# Fitting a helical minibinder around a loop phenylalanine

A phenylalanine projects from a loop of the target, a ricin B lectin domain-containing protein from Aspergillus, and side chains from both helices of a 73-residue minibinder gather around its ring.

Target sequence: MQFSLSFAAFIALSGQTLAQSATGSYVITESDNILTAKGTSPAVFSPFNGSYDQIWSFNGVGFGTVVIQCQDSPDYLNCDEDGSPCTPSTEPQIFEPIKRGQELYQISDDSGDLFLAESSDKTIHLVYDVQDDEKALFTLTRPAEFKET

Starting binder sequence: NRAKAAFDAFDREVKALEKVFDAMFEATKGKDPELYRKTEETYEIPKKVVGKIKVELIKLSPKEEAEEAAANQ

The two are predicted to dock like this:
Amino acid sequence: MQFSLSFAAFIALSGQTLAQSATGSYVITESDNILTAKGTSPAVFSPFNGSYDQIWSFNGVGFGTVVIQCQDSPDYLNCDEDGSPCTPSTEPQIFEPIKRGQELYQISDDSGDLFLAESSDKTIHLVYDVQDDEKALFTLTRPAEFKET
Amino acid sequence: NRAKAAFDAFDREVKALEKVFDAMFEATKGKDPELYRKTEETYEIPKKVVGKIKVELIKLSPKEEAEEAAANQ
Repeated sequence: MQFSLSFAAFIALSGQTLAQSATGSYVITESDNILTAKGTSPAVFSPFNGSYDQIWSFNGVGFGTVVIQCQDSPDYLNCDEDGSPCTPSTEPQIFEPIKRGQELYQISDDSGDLFLAESSDKTIHLVYDVQDDEKALFTLTRPAEFKET
Repeated sequence: NRAKAAFDAFDREVKALEKVFDAMFEATKGKDPELYRKTEETYEIPKKVVGKIKVELIKLSPKEEAEEAAANQ
């Protein structure tokens, strides 16, 4: 490994203070499943259904942070710190999308200590130890550019 | 009407502050590691405060604030 390659990768990651890249409407994908709003029940990753319940609005609230709102409901993605499944709620919650690749993001909570991750039961929750965890790495795709798989 | 103007003014001040931090990061990156790190630590203060203020404003006027946040991309 050359120093210049490692240094360039570090500098590219440090440039994530440019927050404007992760706002607007997105389809949130992990392993071909799409985060789907289920009213006030826990959100789940499920196959493409062509419905607005699979579109999420990342509304910027400054400094690279967002609230994540359902497309066809006023509710917001909301997660307890105890590992309970995240649910749509009237209470907004602050998240920080962190770009890791072309369309690949991790999404931390306000503290920066917790990250969104898919559970084995296909729900989503906040976790502490996210090191190379594929379940905490999401593809954010504009709805107009999303292709069914 | 006056509430909307106040929200717009707040958003302009937030963006101005973000530009100050961007300038500090540009000026110190690769040149003054200690000051760059201190800038990172200081950046966390307005980041959390502004976010909390916007969340409270959304709770007061959720439909209008959500529309403006989406439009200010």

This residue, target F63, lies against V14, L17 and E18 of binder helix 1 and Y43, P46, K47 and V50 of helix 2. Helix 2 continues across target V61, I94, P92 and Y76, and forms salt bridges with target E96 and E91. All structures and binding outcomes here are computed predictions, with no affinity measurements to back them. Each variant is made from, and compared with, the working design, meaning the best sequence so far.

## 1. A5E+K54L

This pair of replacements is predicted to bind much better than the starting sequence, and it becomes the working design. Binder position 5, in helix 1, has no lasting contact with the target as either residue. Position 54, in helix 2, rests against target V61 before and after, although the binder shifts. Leucine plausibly suits that nonpolar neighbor better than a charged lysine does, but the two replacements are not tested separately.

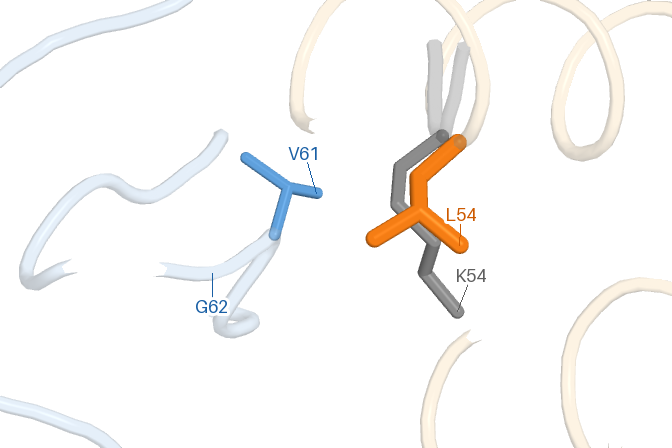
Binder K54L beside target V61 and G62, with the old side chain gray, the new one orange and the target's residues blue. These views use one predicted model apiece and draw its polar contacts as dashes; the text follows the consensus of the predictions, so the two can differ.

## 2. E18V+P46W

The variant is predicted to bind much worse and is set aside. In the working design, E18 and P46 both touch target F63, and E18 also hydrogen-bonds to its backbone. The variant cannot be placed reliably on the target. Valine's side chain cannot make that hydrogen bond, and tryptophan may crowd the ring, so either could be responsible.

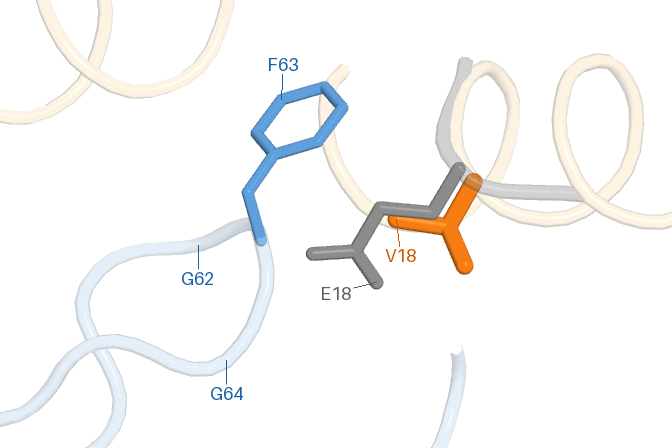
Binder E18V, overlaid on the earlier design's pose, with target G62, F63 and G64.

## 3. V50I

Isoleucine at binder position 50 is predicted to be harmful, so valine stays. Both side chains reach from helix 2 to target F63, and the contacts alone do not explain the loss. One possibility is that the space beside the ring is too snug for an extra carbon.

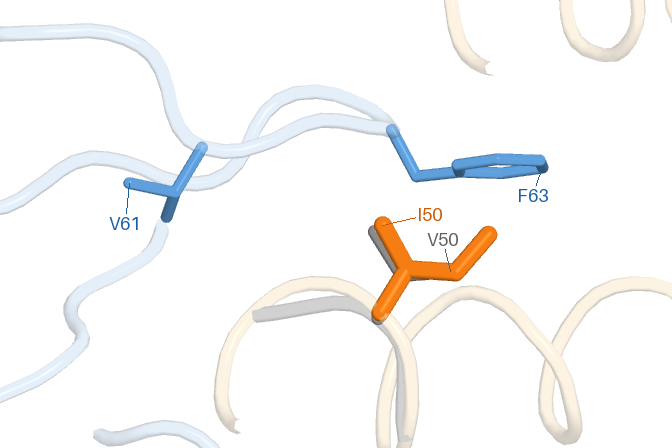
Binder V50I with target V61 and F63.

## 4. V14L

With V14L, the design is predicted to bind much worse, and the replacement is dropped. V14 meets target F63 from helix 1, whereas the leucine variant yields no dependable model of the complex. Since leucine is also hydrophobic, its longer reach and different branching are the likelier problems.

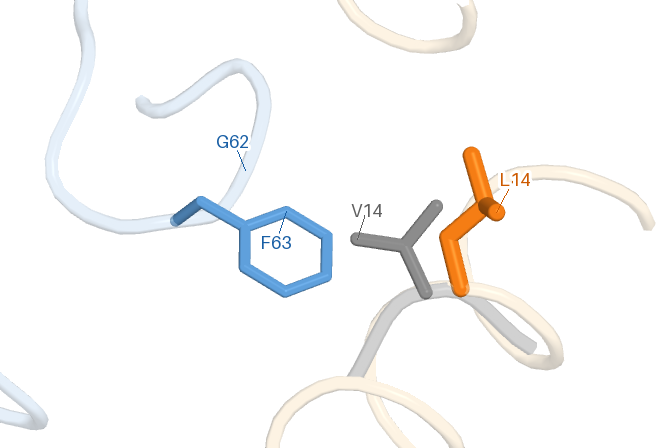
Binder V14L, overlaid on the earlier design's pose, with target G62 and F63.

## 5. G51M

G51M is predicted to be very harmful, leaving the working design unchanged. The glycine sits on helix 2 and only grazes target V61 and I94. With methionine, the binder's position becomes uncertain. A sparse contact can look like a cavity to fill, but here it probably marks a close approach of the helix, with no room for a long side chain.

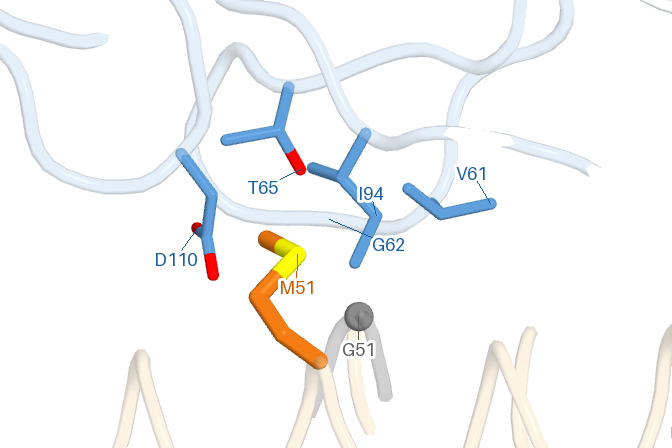
Binder G51M, overlaid on the earlier design's pose, with target V61, G62, T65, I94 and D110.

## 6. P46N

The asparagine variant is predicted to bind better, and P46N joins the working design. Binder residue 46 lies against target F63 in both models. Proline lacks the backbone NH used in helical hydrogen bonding, so replacing it with a modestly sized residue may let helix 2 settle more favorably. The gain comes even though binder Y43 loses its hydrogen bond to the target F63 backbone, suggesting that this bond is dispensable.

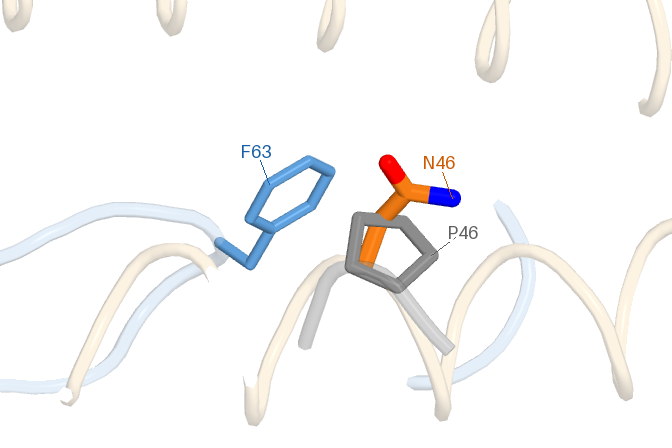
Binder P46N next to target F63.

## 7. G51A

Alanine at binder position 51 is predicted to be harmless but brings no gain, so glycine is retained. The new methyl group makes fuller contact with target V61 and I94 than glycine did, and the binder moves. Taken with G51M, this suggests room for only a small side chain, whose added contact may be offset by the adjustment needed to admit it.

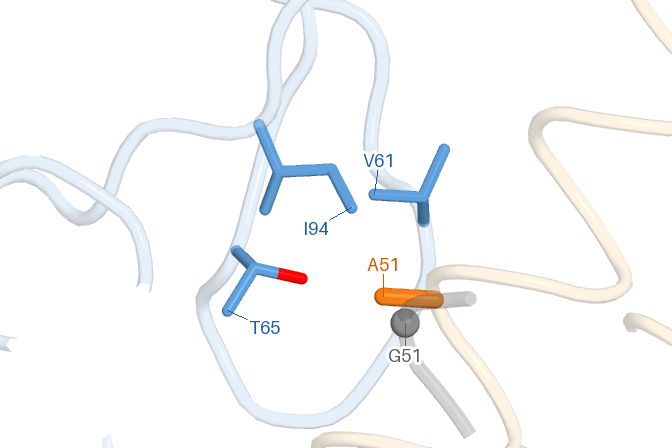
Binder G51A among target V61, T65 and I94.

## 8. P62D

P62D is predicted to be helpful and is carried forward. The proline, late in helix 2, has no consistent partner on the target. In a shifted pose, the aspartate forms a hydrogen bond with target Y76. A carboxylate is a good acceptor for a tyrosine hydroxyl, which may explain the gain, although removing a proline from the helix could also contribute.

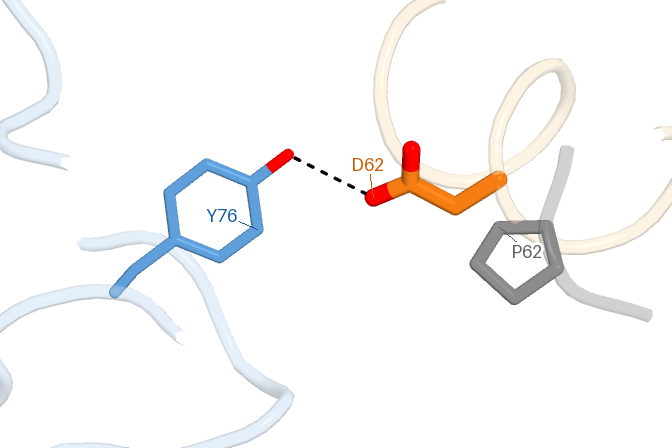
Binder P62D with target Y76.

## 9. F7Y+L54I

Together, these replacements are predicted to be harmful, and neither is kept. F7, in helix 1, brushes target G60, while tyrosine brushes both G60 and V61. Binder residue 54 stays against target V61. As the pose changes, binder E18 gains contact with target G62, and binder I58 with target V67 and P92, so lost contacts do not explain the result. Isoleucine's lower helix propensity or tyrosine's added hydroxyl might be the cost.

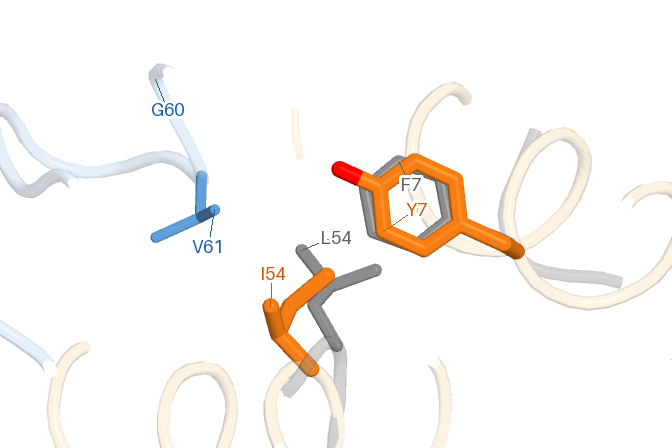
Binder F7Y+L54I with target G60 and V61.

## 10. K52R

The K52R variant is predicted to bind about as well as the working design, which keeps its lysine. Either side chain makes only glancing contact from helix 2 to target I94, though the pose moves. The positive charge is preserved at a peripheral position, which probably explains why so little changes.

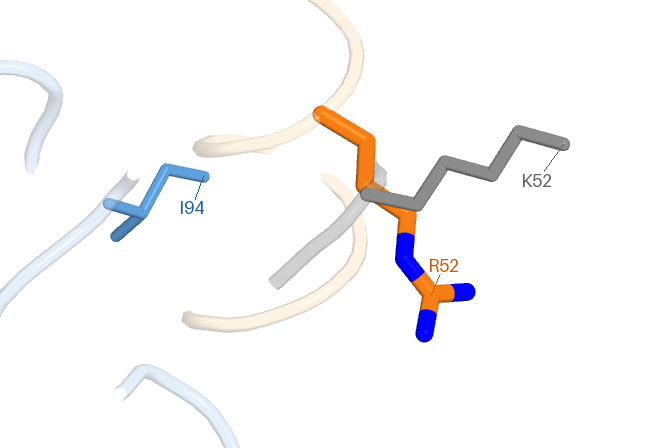
Binder K52R near target I94.

## 11. E18M+F21I

This double replacement in helix 1 is predicted to bind worse and is not adopted. Both positions still touch target F63 after the binder shifts, but methionine loses the hydrogen bond that E18 makes to its backbone. Both variants that replace E18 fare worse, consistent with a useful polar anchor. Each carries another change, however, and here the loss of the binder's F21 ring could matter as much.

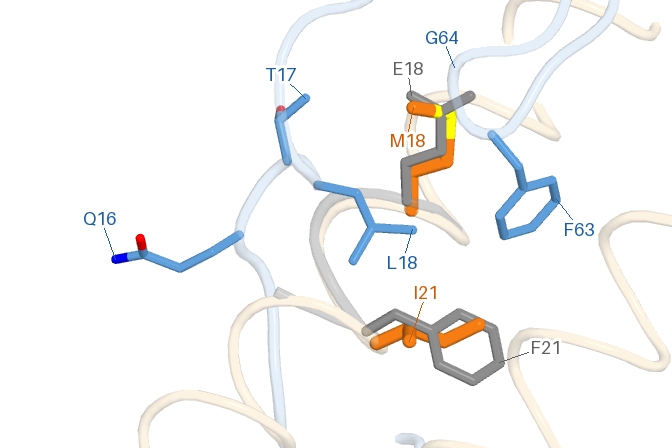
Binder E18M+F21I with target Q16, T17, L18, F63 and G64.

## 12. V50T

Threonine in place of binder V50 is predicted to be harmless, and without a gain valine remains. The pose adjusts, and threonine takes over valine's contact with target F63. It has nearly the same shape, with a hydroxyl in place of one methyl group. Set beside V50I, this suggests that size matters more here than strict hydrophobicity.

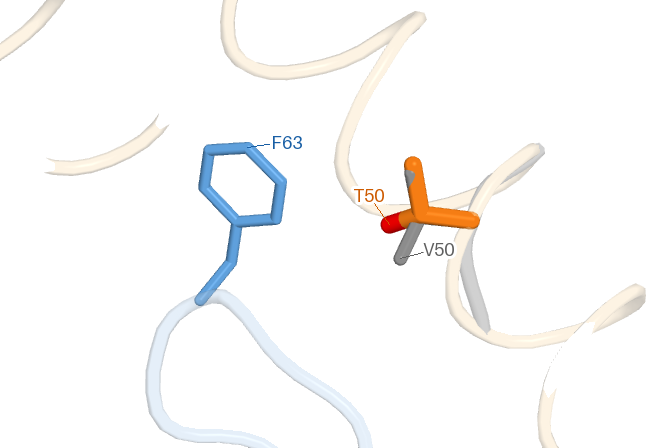
Binder V50T against target F63.

## 13. V14T

V14T is predicted to leave binding about the same, and the working design again keeps valine. Contact with target F63 survives a shift of the binder. Position 14 thus echoes position 50: both appear to accept a compact, beta-branched side chain, even a polar one, more readily than a larger hydrophobic one.

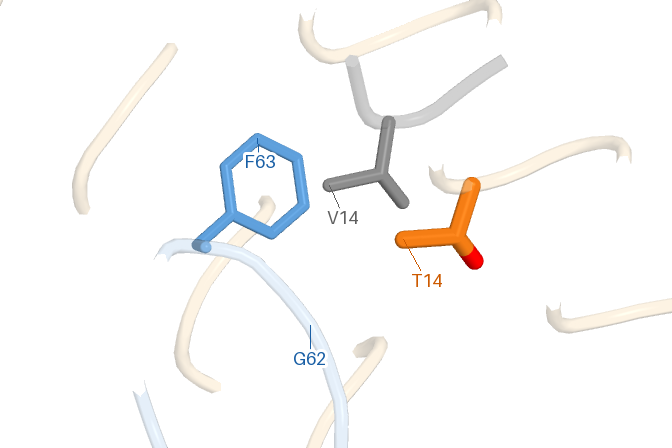
Binder V14T beside target G62 and F63.

## 14. F7L

With leucine at position 7, the binder is predicted to bind much worse, so phenylalanine stays. The faint contact between F7 and target G60 disappears. The binder also moves, bringing its E18 against target G62 and its I58 against target P92. These changes hardly explain so large a loss. The aromatic ring may instead support the packing of the binder's own helices.

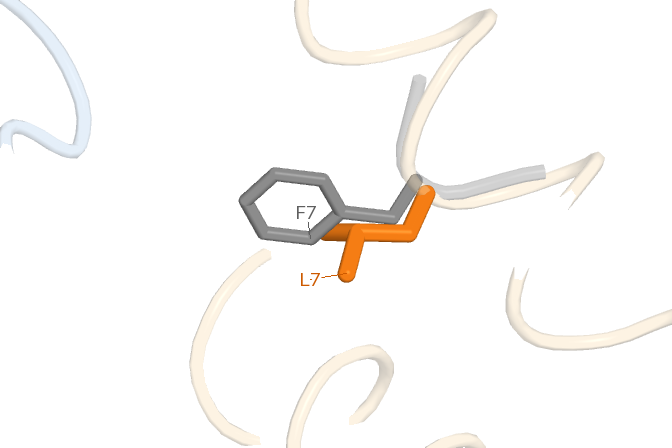
The F7L replacement in the binder, with no target residue near enough to be drawn.

## 15. F7Y+D62F

The combination is predicted to be very harmful and is discarded. In an altered pose, binder Y7 hydrogen-bonds to the backbone of target G60, which F7 only skimmed. Binder F62 lies against target P74 and Y76 but gives up aspartate's hydrogen bond to Y76. Aromatic contact may be a poor substitute for that bond. Yet F7Y also appears in variant 9, which likewise loses ground, so the blame cannot be assigned to D62F alone.

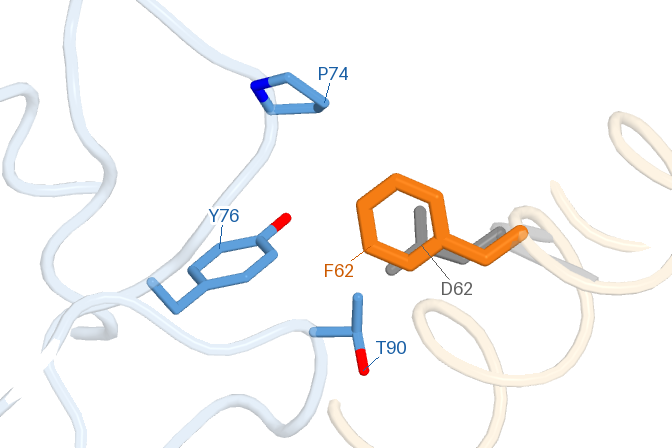
Binder D62F with target P74, Y76 and T90.

## 16. K47H

The histidine variant is predicted to bind much worse, and K47 is retained. From helix 2, lysine lies along target F63 and T65 and forms a salt bridge with target E96. Histidine keeps only the F63 contact, and as the binder shifts, its N46 also loses touch with that ring. Shorter and mostly uncharged at neutral pH, histidine probably cannot match lysine's combination of a long nonpolar stem and a positive tip.

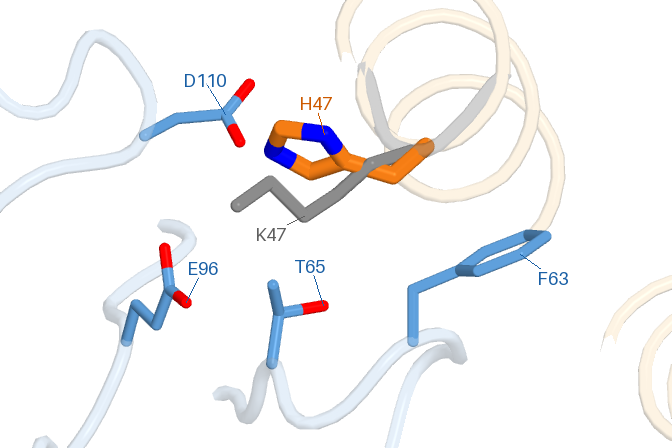
Binder K47H with target F63, T65, E96 and D110.

## The resulting design

The best design overall is variant 8, carrying A5E+P46N+K54L+P62D. It is predicted to bind much better than the starting sequence, and its interface is modelled with confidence.

Final binder sequence: NRAKEAFDAFDREVKALEKVFDAMFEATKGKDPELYRKTEETYEINKKVVGKILVELIKLSDKEEAEEAAANQ

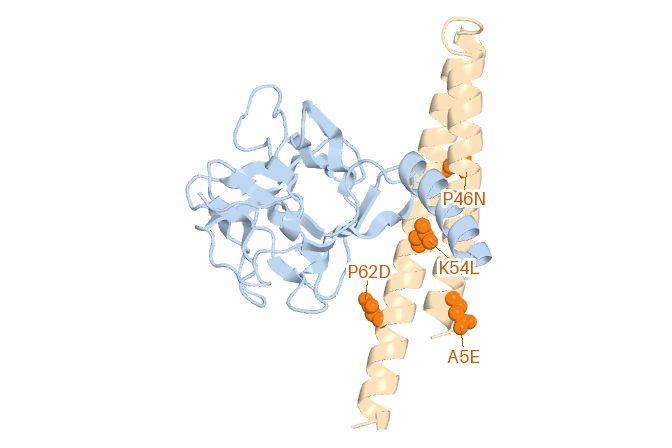
The whole final complex, with the target pale blue, the binder pale orange and the side chains that differ from the start as orange spheres.

## What this target wants from a binder

The predictions favor a close-fitting pocket for target F63, lined by binder V14, L17, E18, F21, Y43, N46, K47 and V50. Positions 14 and 50 suit valine or threonine, and position 46 does better with asparagine than with proline. Lysine at 47 supplies both nonpolar contact and a charge to pair with target E96. Glutamate at 18 holds the loop backbone, though its value is inferred only from paired replacements.

Farther along helix 2, the favored binder has glycine or alanine at 51, followed by a hydrophobic stripe: L54, introduced together with E5, on target V61, V55 on target P92 and I94, and I58 on target Y76. Polar contacts complete the interface, with binder K59 pairing with target E91 and binder D62 hydrogen-bonding to target Y76. The roles of binder L17, Y43, V55, I58 and K59 rest on modelled contacts alone, since none is replaced.

The predictions argue against enlarging binder residues 14 or 50, putting a long side chain at 51, giving up the reach and charge of K47, or trading F7 for leucine despite its slight contact with the target. Across this site, they favor side chains of matching size and chemistry over the mere addition of contacts.